A methionine at the very end of a helix marked this binding site, with more nonpolar side chains alongside it and charged ones around the rim. The target was a ubiquinol-cytochrome C chaperone family protein from Amorphus, possibly a single domain of it, and the binder was a 66-residue minibinder with three helices. Nothing was measured, and every structure and outcome here came from computational prediction.

Target sequence: MVFGLFNRHKGVEVDGLYRSIVAQARHPVFYRDWSVADTVDGRFEMLVLHLVLSVERLRGENRAISPAGQAVFDLFLKDMDRSLREMGVGDLSVGKRMKKLGKQVYGRFDAFGPALAAGDRQTLAEAIDRNVFAGDPKPDDANRLAGYALTAAEQLASQSTSDIESGRVNWPEPDQTERGIDG

Starting binder: MLSPEERAELYRFVFMFRRLMNPEEFDPRPYTPEEKERKGREFYNAMSPEEQADYLRAFREFFSDD

In silico complex, binder last:
Amino acid sequence: MVFGLFNRHKGVEVDGLYRSIVAQARHPVFYRDWSVADTVDGRFEMLVLHLVLSVERLRGENRAISPAGQAVFDLFLKDMDRSLREMGVGDLSVGKRMKKLGKQVYGRFDAFGPALAAGDRQTLAEAIDRNVFAGDPKPDDANRLAGYALTAAEQLASQSTSDIESGRVNWPEPDQTERGIDG
Amino acid sequence: MLSPEERAELYRFVFMFRRLMNPEEFDPRPYTPEEKERKGREFYNAMSPEEQADYLRAFREFFSDD
Repeated sequence: MVFGLFNRHKGVEVDGLYRSIVAQARHPVFYRDWSVADTVDGRFEMLVLHLVLSVERLRGENRAISPAGQAVFDLFLKDMDRSLREMGVGDLSVGKRMKKLGKQVYGRFDAFGPALAAGDRQTLAEAIDRNVFAGDPKPDDANRLAGYALTAAEQLASQSTSDIESGRVNWPEPDQTERGIDG
Repeated sequence: MLSPEERAELYRFVFMFRRLMNPEEFDPRPYTPEEKERKGREFYNAMSPEEQADYLRAFREFFSDD
């Protein structure tokens, strides 16, 4: 029997960080108020956004990925790969689907990461609109998400690396970032 | 309509995504393929028709690499 990534990880605290990421991605404001589709796709996009925020926070000063950032990213990919194999997907199809999924996730890191690091709200909002609201643009809600993400990046930066790595993460409340702080 | 085999695959897809987004709802132990299908069916059958349609669309898109 092979344990999934969501099973207990001995000697590594990335399960706590991953659970924190997932819990925040489920916040109702994204779906209720900011037009993120409450669908498999919209839920996945919020998961990936919060994964990007966490990995970017954990980068070193030269944008080097940290061991914890690499571990949580690998935890996510490994669980997806195992899940596909357990669904009975053929070997060739598993490789193809994992390549497609990885390309999507790496694409989000490329789209969001630099704008987050630069604090560039306009660039981030445009990237969010293209990736989260593809096919049905929502520029005002993409701007709200960008403001939230930048606030989250600042709040993560103010917390110790040890707390973030262990999953003791204090995420901002989305409605407080854009209803009382919109600039 | 989905064949019986396709429906079993749908249920396992539902299980996979539910576990991804709700890891606290699952035991840390491995699940057998039969357990995954059964739990996925239970999740799917408890969904509204709108959510069922969304999962079916996502399932078809995920397994369509073209």

Each step made substitutions in the reference, the best binder up to that point, and was judged against it. The starting design was the first reference.

## Step 1: Glu24, Phe63 and Ser64

Glu24Lys, Phe63Glu and Ser64Asp came together. In the binder's loop, Glu24 had formed a salt bridge with target Arg26. Phe63, on the third helix, had rested against target Met87, Val89 and Arg97, while Ser64 only grazed target Arg97 and Lys100.

The set was predicted to destabilize the complex severely and was discarded. No reliable binding arrangement emerged. Reversing a paired charge and putting a carboxylate against nonpolar side chains were both plausible costs, but they could not be separated.

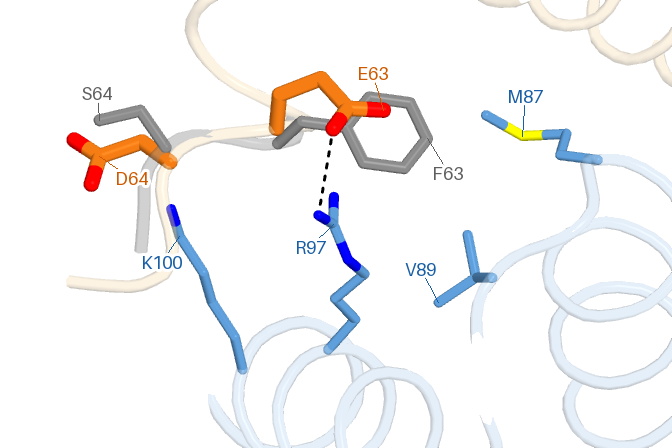
Phe63Glu and Ser64Asp near target Met87, Val89, Arg97 and Lys100, with old side chains gray, new ones orange and target residues blue. Here and below, any dashes link polar atoms that lie close in one sampled model; the text counts only contacts that most of the models share.

## Step 2: Arg19

Arg19Glu reversed the charge of a residue on the binder's first helix that had hydrogen-bonded to target Ser83.

The variant was predicted to bind far worse and was dropped. Glu19 found no lasting partner, and neighboring Leu20 lost its backbone hydrogen bond to target Tyr18. With target Asp79 and Glu86 nearby, a shorter, acidic side chain probably suited the spot poorly.

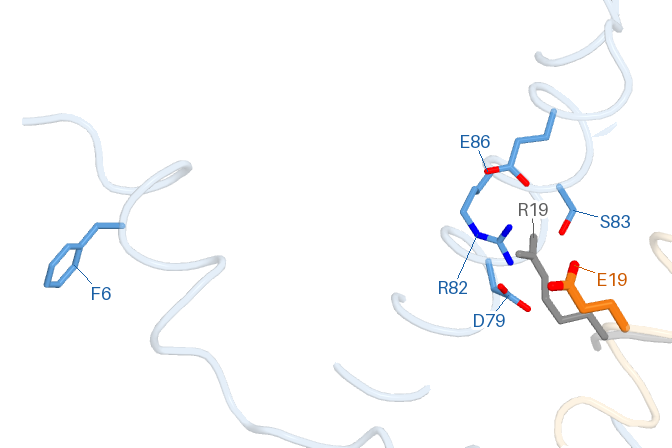
Arg19Glu with target Asp79, Arg82, Ser83 and Glu86.

## Step 3: Thr32, Arg57 and Ser64

Thr32Met, Arg57Tyr and Ser64Gln were combined. Of the old residues, only Arg57 on the third helix had a firm partner, a salt bridge to target Asp41. Loop residue Thr32 had no steady contact, and Ser64 lay at the fringe.

The predicted effect was strongly negative, so the reference stayed. The model could not place this binder with confidence. Losing the charge pair was the likeliest cause, though Arg57Tyr was never tried alone.

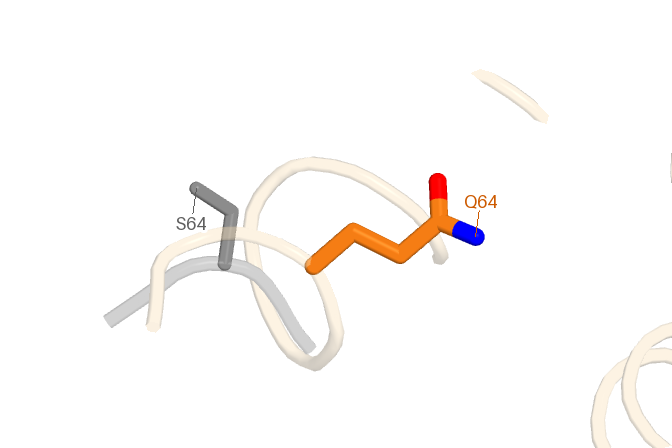
Ser64Gln, with no target residue close enough to be drawn.

## Step 4: Asp54

Asp54Glu lengthened an acidic side chain on the third helix by one carbon. The aspartate had sat against target Thr39 and hydrogen-bonded to the backbone of target Val40.

This variant came out far behind in the prediction and was not kept. Its position on the target became uncertain. A bond to backbone leaves little room for adjustment, so the longer glutamate may have overshot: keeping the charge was not enough.

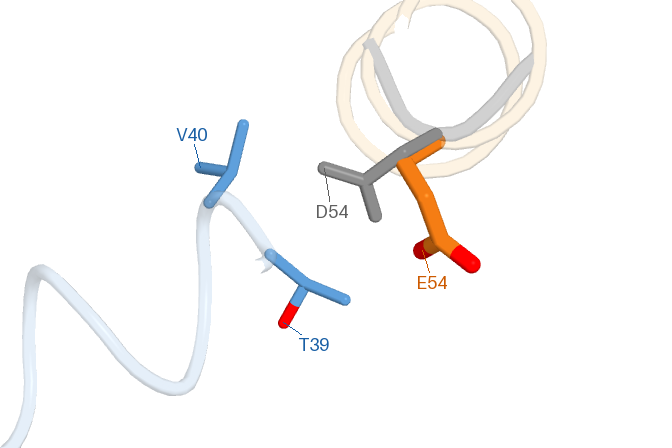
Asp54Glu laid onto the earlier design's pose, beside target Thr39 and Val40.

## Step 5: Glu25, Pro28 and Lys36

Glu25Lys and Pro28Lys changed loop residues with no steady hold on the target. Lys36Thr, on the second helix, replaced the salt-bridge partner of target Glu86.

Predicted binding was improved, and this design became the reference. Lys28 paired with target Asp15, Lys25 remained free, and Thr36 only brushed target Glu86, which now hydrogen-bonded to the backbone of binder Tyr31. The bond from binder Leu20 to target Tyr18 disappeared. A new charge pair and a resettled loop might both have helped, but no single substitution could be credited.

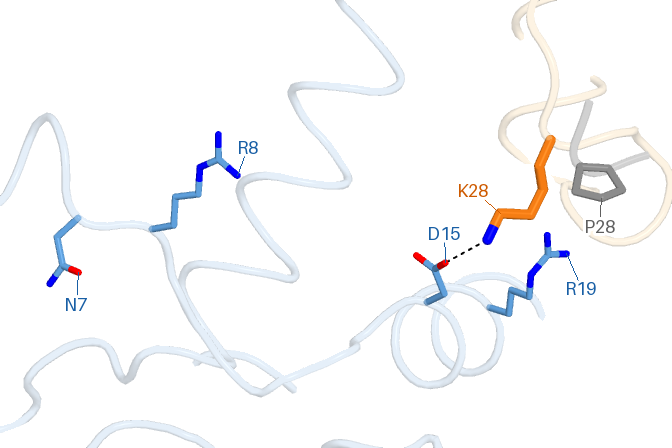
Pro28Lys with target Asn7, Arg8, Asp15 and Arg19.

## Step 6: Glu61

Glu61Asp shortened a residue on the third helix that had a backbone hydrogen bond to target Lys100.

Predicted binding was essentially unchanged, and the reference kept its glutamate. Asp61 made the same bond, which presumably did not depend on side-chain length.

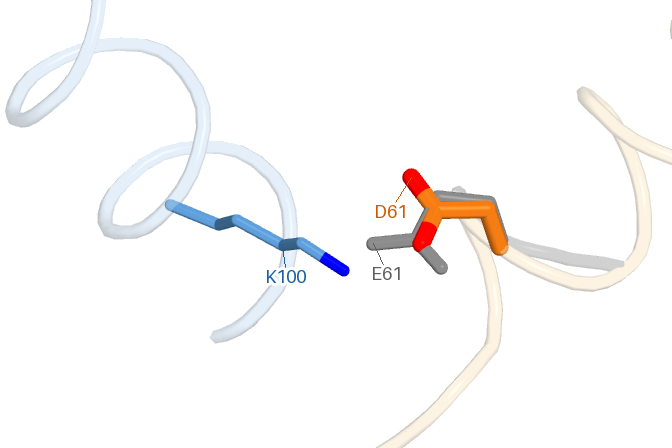
Glu61Asp beside target Lys100.

## Step 7: Arg19

Arg19Thr put a small polar residue on the first helix. In the current reference, the arginine had both hydrogen-bonded to target Ser83 and paired with target Glu86, despite the like charge of target Arg82 close by.

The substitution was predicted to destabilize the complex and was set aside. Thr19 scarcely reached target Ser83. Some packing appeared elsewhere, including binder Pro33 on target Met87, but binder Lys28 parted from target Asp15. Threonine apparently lacked the reach and charge to replace arginine.

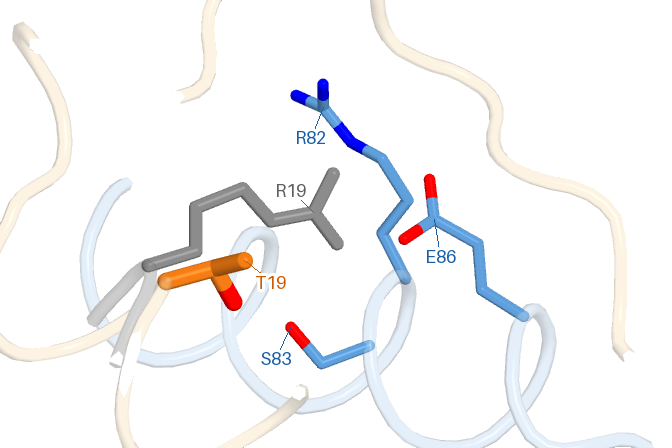
Arg19Thr with target Arg82, Ser83 and Glu86.

## Step 8: Lys28, Phe62 and Ser64

Lys28Asp, Phe62Leu and Ser64Ala were made at once. Lys28 had paired with target Asp15, Phe62 on the third helix had lain against target Leu84 and Arg97, and Ser64 had hydrogen-bonded to target Lys100.

The design was predicted to bind much worse and went no further. Asp28 had no partner, Leu62 packed against target Leu101 instead, and both Leu62 and Ala64 had backbone bonds to target Arg97. The first helix also lost packing on target Met80 and Phe76. Each substitution gave up an interaction, so the cost may have been shared.

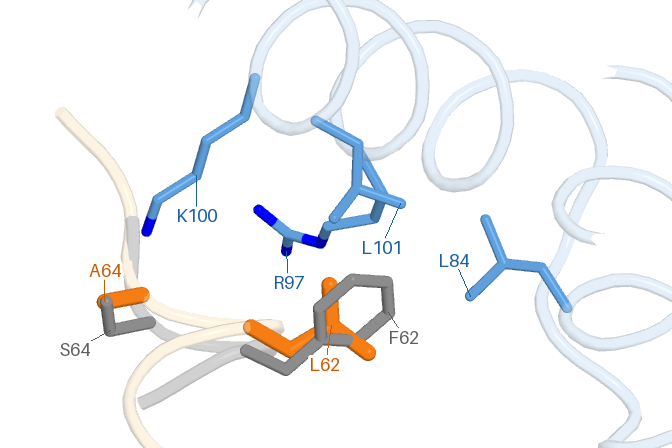
Phe62Leu and Ser64Ala with target Leu84, Arg97, Lys100 and Leu101.

## Step 9: Phe17, Phe62 and Phe63

Phe17Leu, Phe62Tyr and Phe63Leu altered the binder's aromatic face. Phe17, on the first helix, had nestled against target Val40, Arg43 and Phe44. Phe62 and Phe63 together had covered target Leu84, Met87, Val89 and Arg97.

Predicted binding was sharply reduced, and all three were discarded. No dependable model of the complex resulted. The leucines may have underfilled their places, or the tyrosine hydroxyl may have fitted badly.

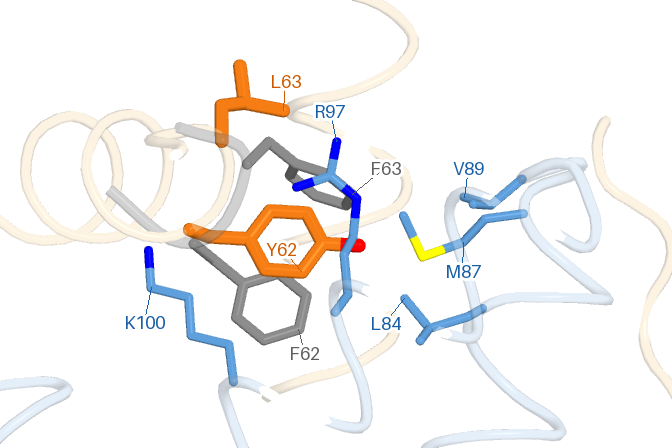
Phe62Tyr and Phe63Leu with target Leu84, Met87, Val89, Arg97 and Lys100.

## Step 10: Glu9

Glu9Gln removed a negative charge from the first helix, at a position that had only skimmed target Met87.

The substitution was predicted to stabilize the complex and was carried forward in a new reference. Gln9 lightly touched target Met87 and Val89. Binder Pro33 settled onto target Met87, and the backbone of binder Ser64 bonded to target Lys100, while the binder's links from Leu20 to target Phe76, Asn22 to target Arg26 and Lys28 to target Asp15 lapsed. A neutral amide may be easier than a carboxylate to hold beside a nonpolar patch, although the contacts alone did not explain the gain.

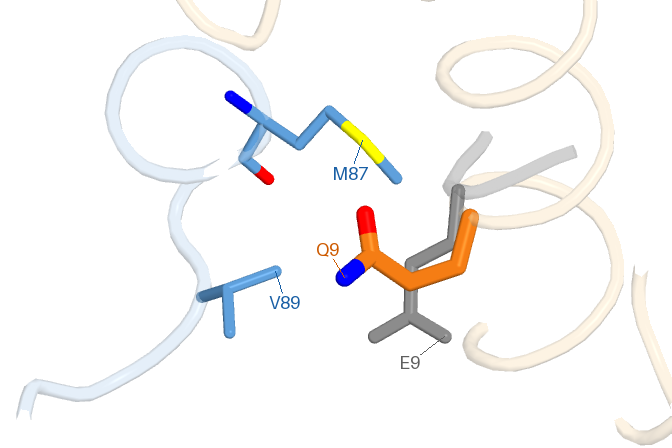
Glu9Gln near target Met87 and Val89.

## Step 11: Tyr31

Tyr31Lys replaced the loop residue whose backbone had hydrogen-bonded to target Glu86.

The predicted effect was large and negative, leaving the reference in place. Lys31 made no lasting contact, and binder Arg29 paired with target Glu86 instead. Since the lost bond belonged to the backbone, the tyrosine ring may have served to hold the loop in shape.

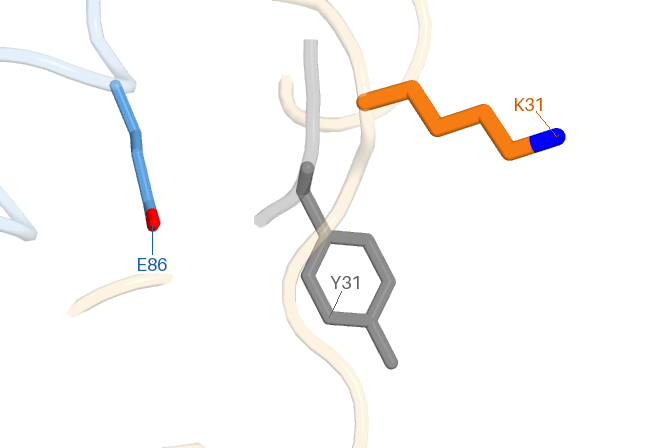
Tyr31Lys beside target Glu86.

## Step 12: Met21, Pro23 and Lys28

Met21Lys, Pro23Phe and Lys28Ala spanned the end of the first helix and the following loop. Met21 had packed against target Arg43 and Leu47, with a backbone bond to target Arg26. Pro23 had touched target Val22, and Lys28 now sat near the like charge of the target's own Arg19.

The trio came out far behind in the prediction and was abandoned. The binder could not be confidently positioned. A lysine between an arginine and a leucine was a likely liability, as was a bulky ring in place of proline, but neither was isolated.

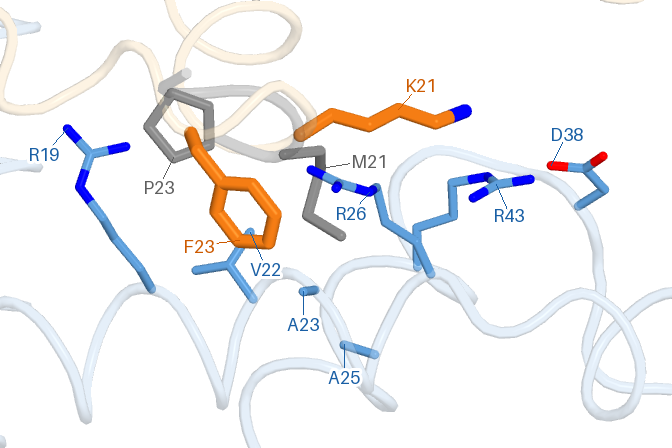
Met21Lys and Pro23Phe laid onto the earlier design's pose, with target Arg19, Val22, Arg26 and Arg43.

## Step 13: Leu20, Tyr55 and Phe63

Leu20Val, Tyr55Phe and Phe63Leu each trimmed a packing residue. Leu20, on the first helix, had reached target Phe44, Leu47 and Met80. On the third, Tyr55 had leaned on target Val40, and Phe63 on target Met87, Val89 and Arg97.

This design was predicted to bind worse and was not adopted. Phe55 kept its contact, but Val20 reached only target Met80, and Leu63 barely met target Arg97. Binder Phe17 also slipped off target Phe44. The smaller side chains at 20 and 63 probably left the nonpolar surface underfilled.

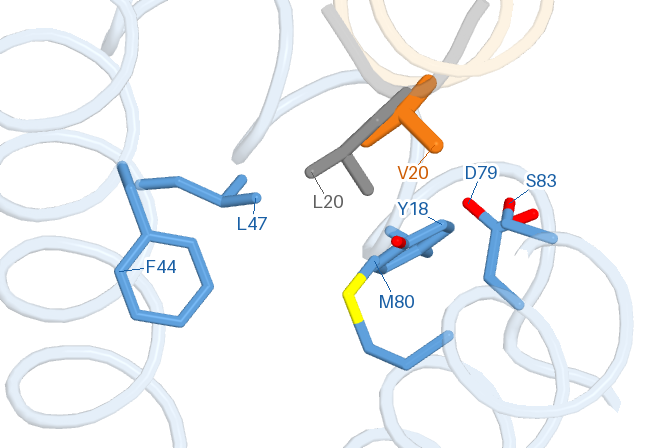
Leu20Val with target Tyr18, Phe44, Leu47 and Met80.

## Step 14: Phe63

Phe63His, made alone, put a smaller, polar ring where phenylalanine had spanned target Met87, Val89 and Arg97.

It was predicted to destabilize the complex greatly, and phenylalanine stayed. His63 held only target Arg97. Binder Phe13 and Phe62 took up contact with target Met87, while binder Phe17 left target Phe44. The position seemed to need a large nonpolar ring, consistent with the earlier glutamate and leucine variants.

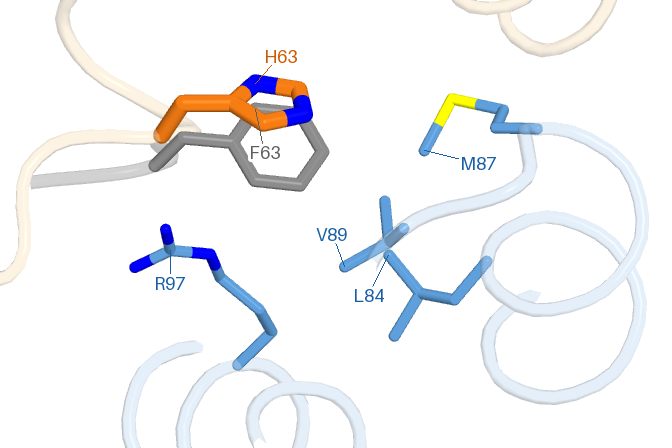
Phe63His with target Leu84, Met87, Val89 and Arg97.

## Step 15: Arg19

Arg19Met offered a long but uncharged side chain in place of the binder arginine that had engaged target Ser83 and Glu86.

Predicted binding was greatly reduced, and the substitution was dropped. Met19 hardly touched target Ser83, and the return of the links that lapsed in step 10 did not compensate. Together with glutamate and threonine, this suggested that arginine's positively charged, hydrogen-bonding tip mattered, beyond length alone.

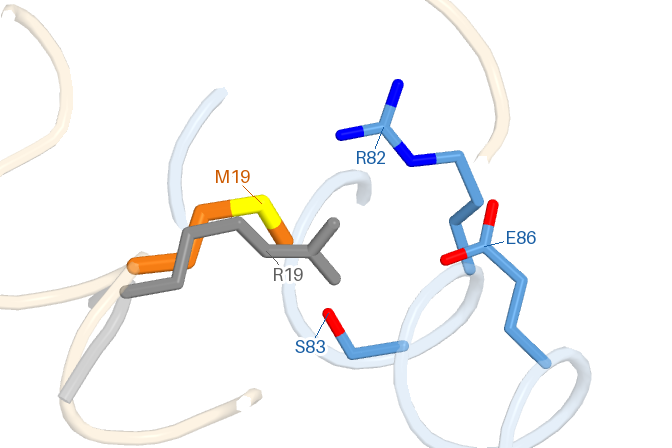
Arg19Met with target Arg82, Ser83 and Glu86.

## Step 16: Phe17, Glu61 and Phe63

Phe17Leu, Glu61Gln and Phe63Ile were combined. Phe17 had contacted target Val40, Arg43 and Phe44, and Phe63 target Met87, Val89 and Arg97. Glu61 had lain near the like charge of target Asp41, its backbone bonded to target Lys100.

The prediction put this variant far behind, so it was left aside. Leu17 retained only target Val40, Ile63 just grazed target Arg97, and Gln61 had no steady contact. Binder Leu20 and Met21 lost packing too. Any relief of charge repulsion was probably outweighed by removing both rings.

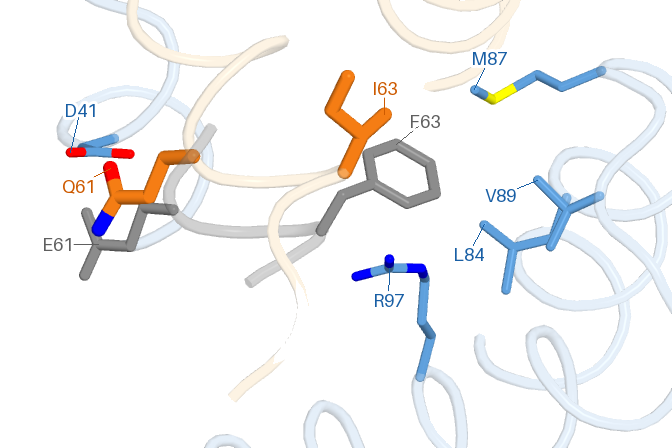
Phe63Ile and Glu61Gln with target Asp41, Leu84, Met87, Val89 and Arg97.

## Step 17: Phe13

Phe13Ala removed a ring on the first helix that had made only glancing contact with target Val40 and Met87.

The variant was predicted to bind far worse and was not retained. Ala13 packed on target Met87, but binder Phe17 and Leu20 both lost target Phe44, and binder Arg19 lost its bond to target Ser83. Phe13 probably braced the binding face from within.

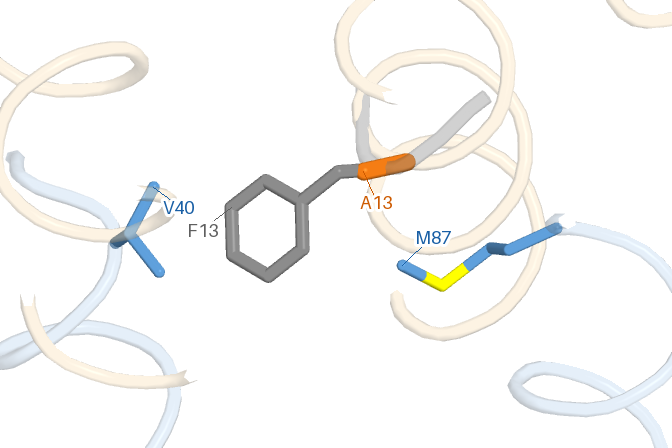
Phe13Ala with target Val40 and Met87.

## The resulting design

The best design was the reference from step 10, carrying Glu9Gln, Glu25Lys, Pro28Lys and Lys36Thr. It was predicted to bind far better than the start, with a confidently modelled interface.

Final binder: MLSPEERAQLYRFVFMFRRLMNPEKFDKRPYTPEETERKGREFYNAMSPEEQADYLRAFREFFSDD

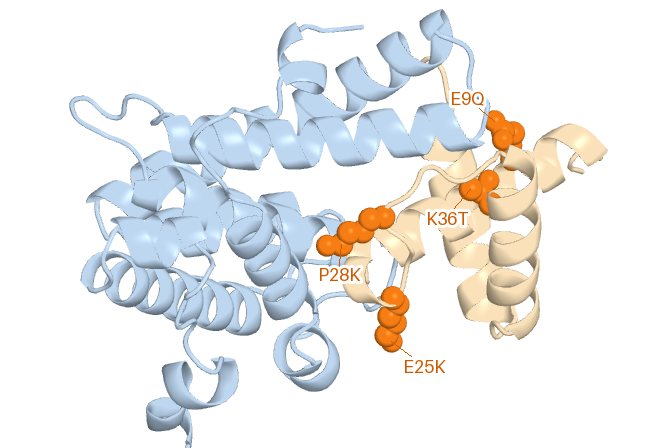
The final complex, with the target pale blue, the binder pale orange and side chains that differ from the start as orange spheres.

## What the target wants

The predictions favored large nonpolar side chains across the middle of the site. Binder Phe63 covered target Met87 and Val89, while Phe17, Leu20, Met21 and Phe62 covered target Val40, Phe44, Leu47, Met80 and Leu84, apparently supported by Phe13. Only Phe13 and Phe63 were tested singly, so the case for the others rested on combined substitutions.

Around the rim, the predictions favored binder Arg19 facing target Ser83 and Glu86, the short Asp54 at the backbone of target Val40, Tyr31 in the loop, and neutral Gln9 near target Met87. Salt bridges from binder Glu24 to target Arg26 and binder Arg57 to target Asp41 also looked worth keeping, on weaker evidence, and position 61 accepted either acidic residue.

They disfavored shrinking the central side chains, putting polar or charged groups on the nonpolar patch, lengthening Asp54, and treating a residue as spare because its side chain made little contact with the target.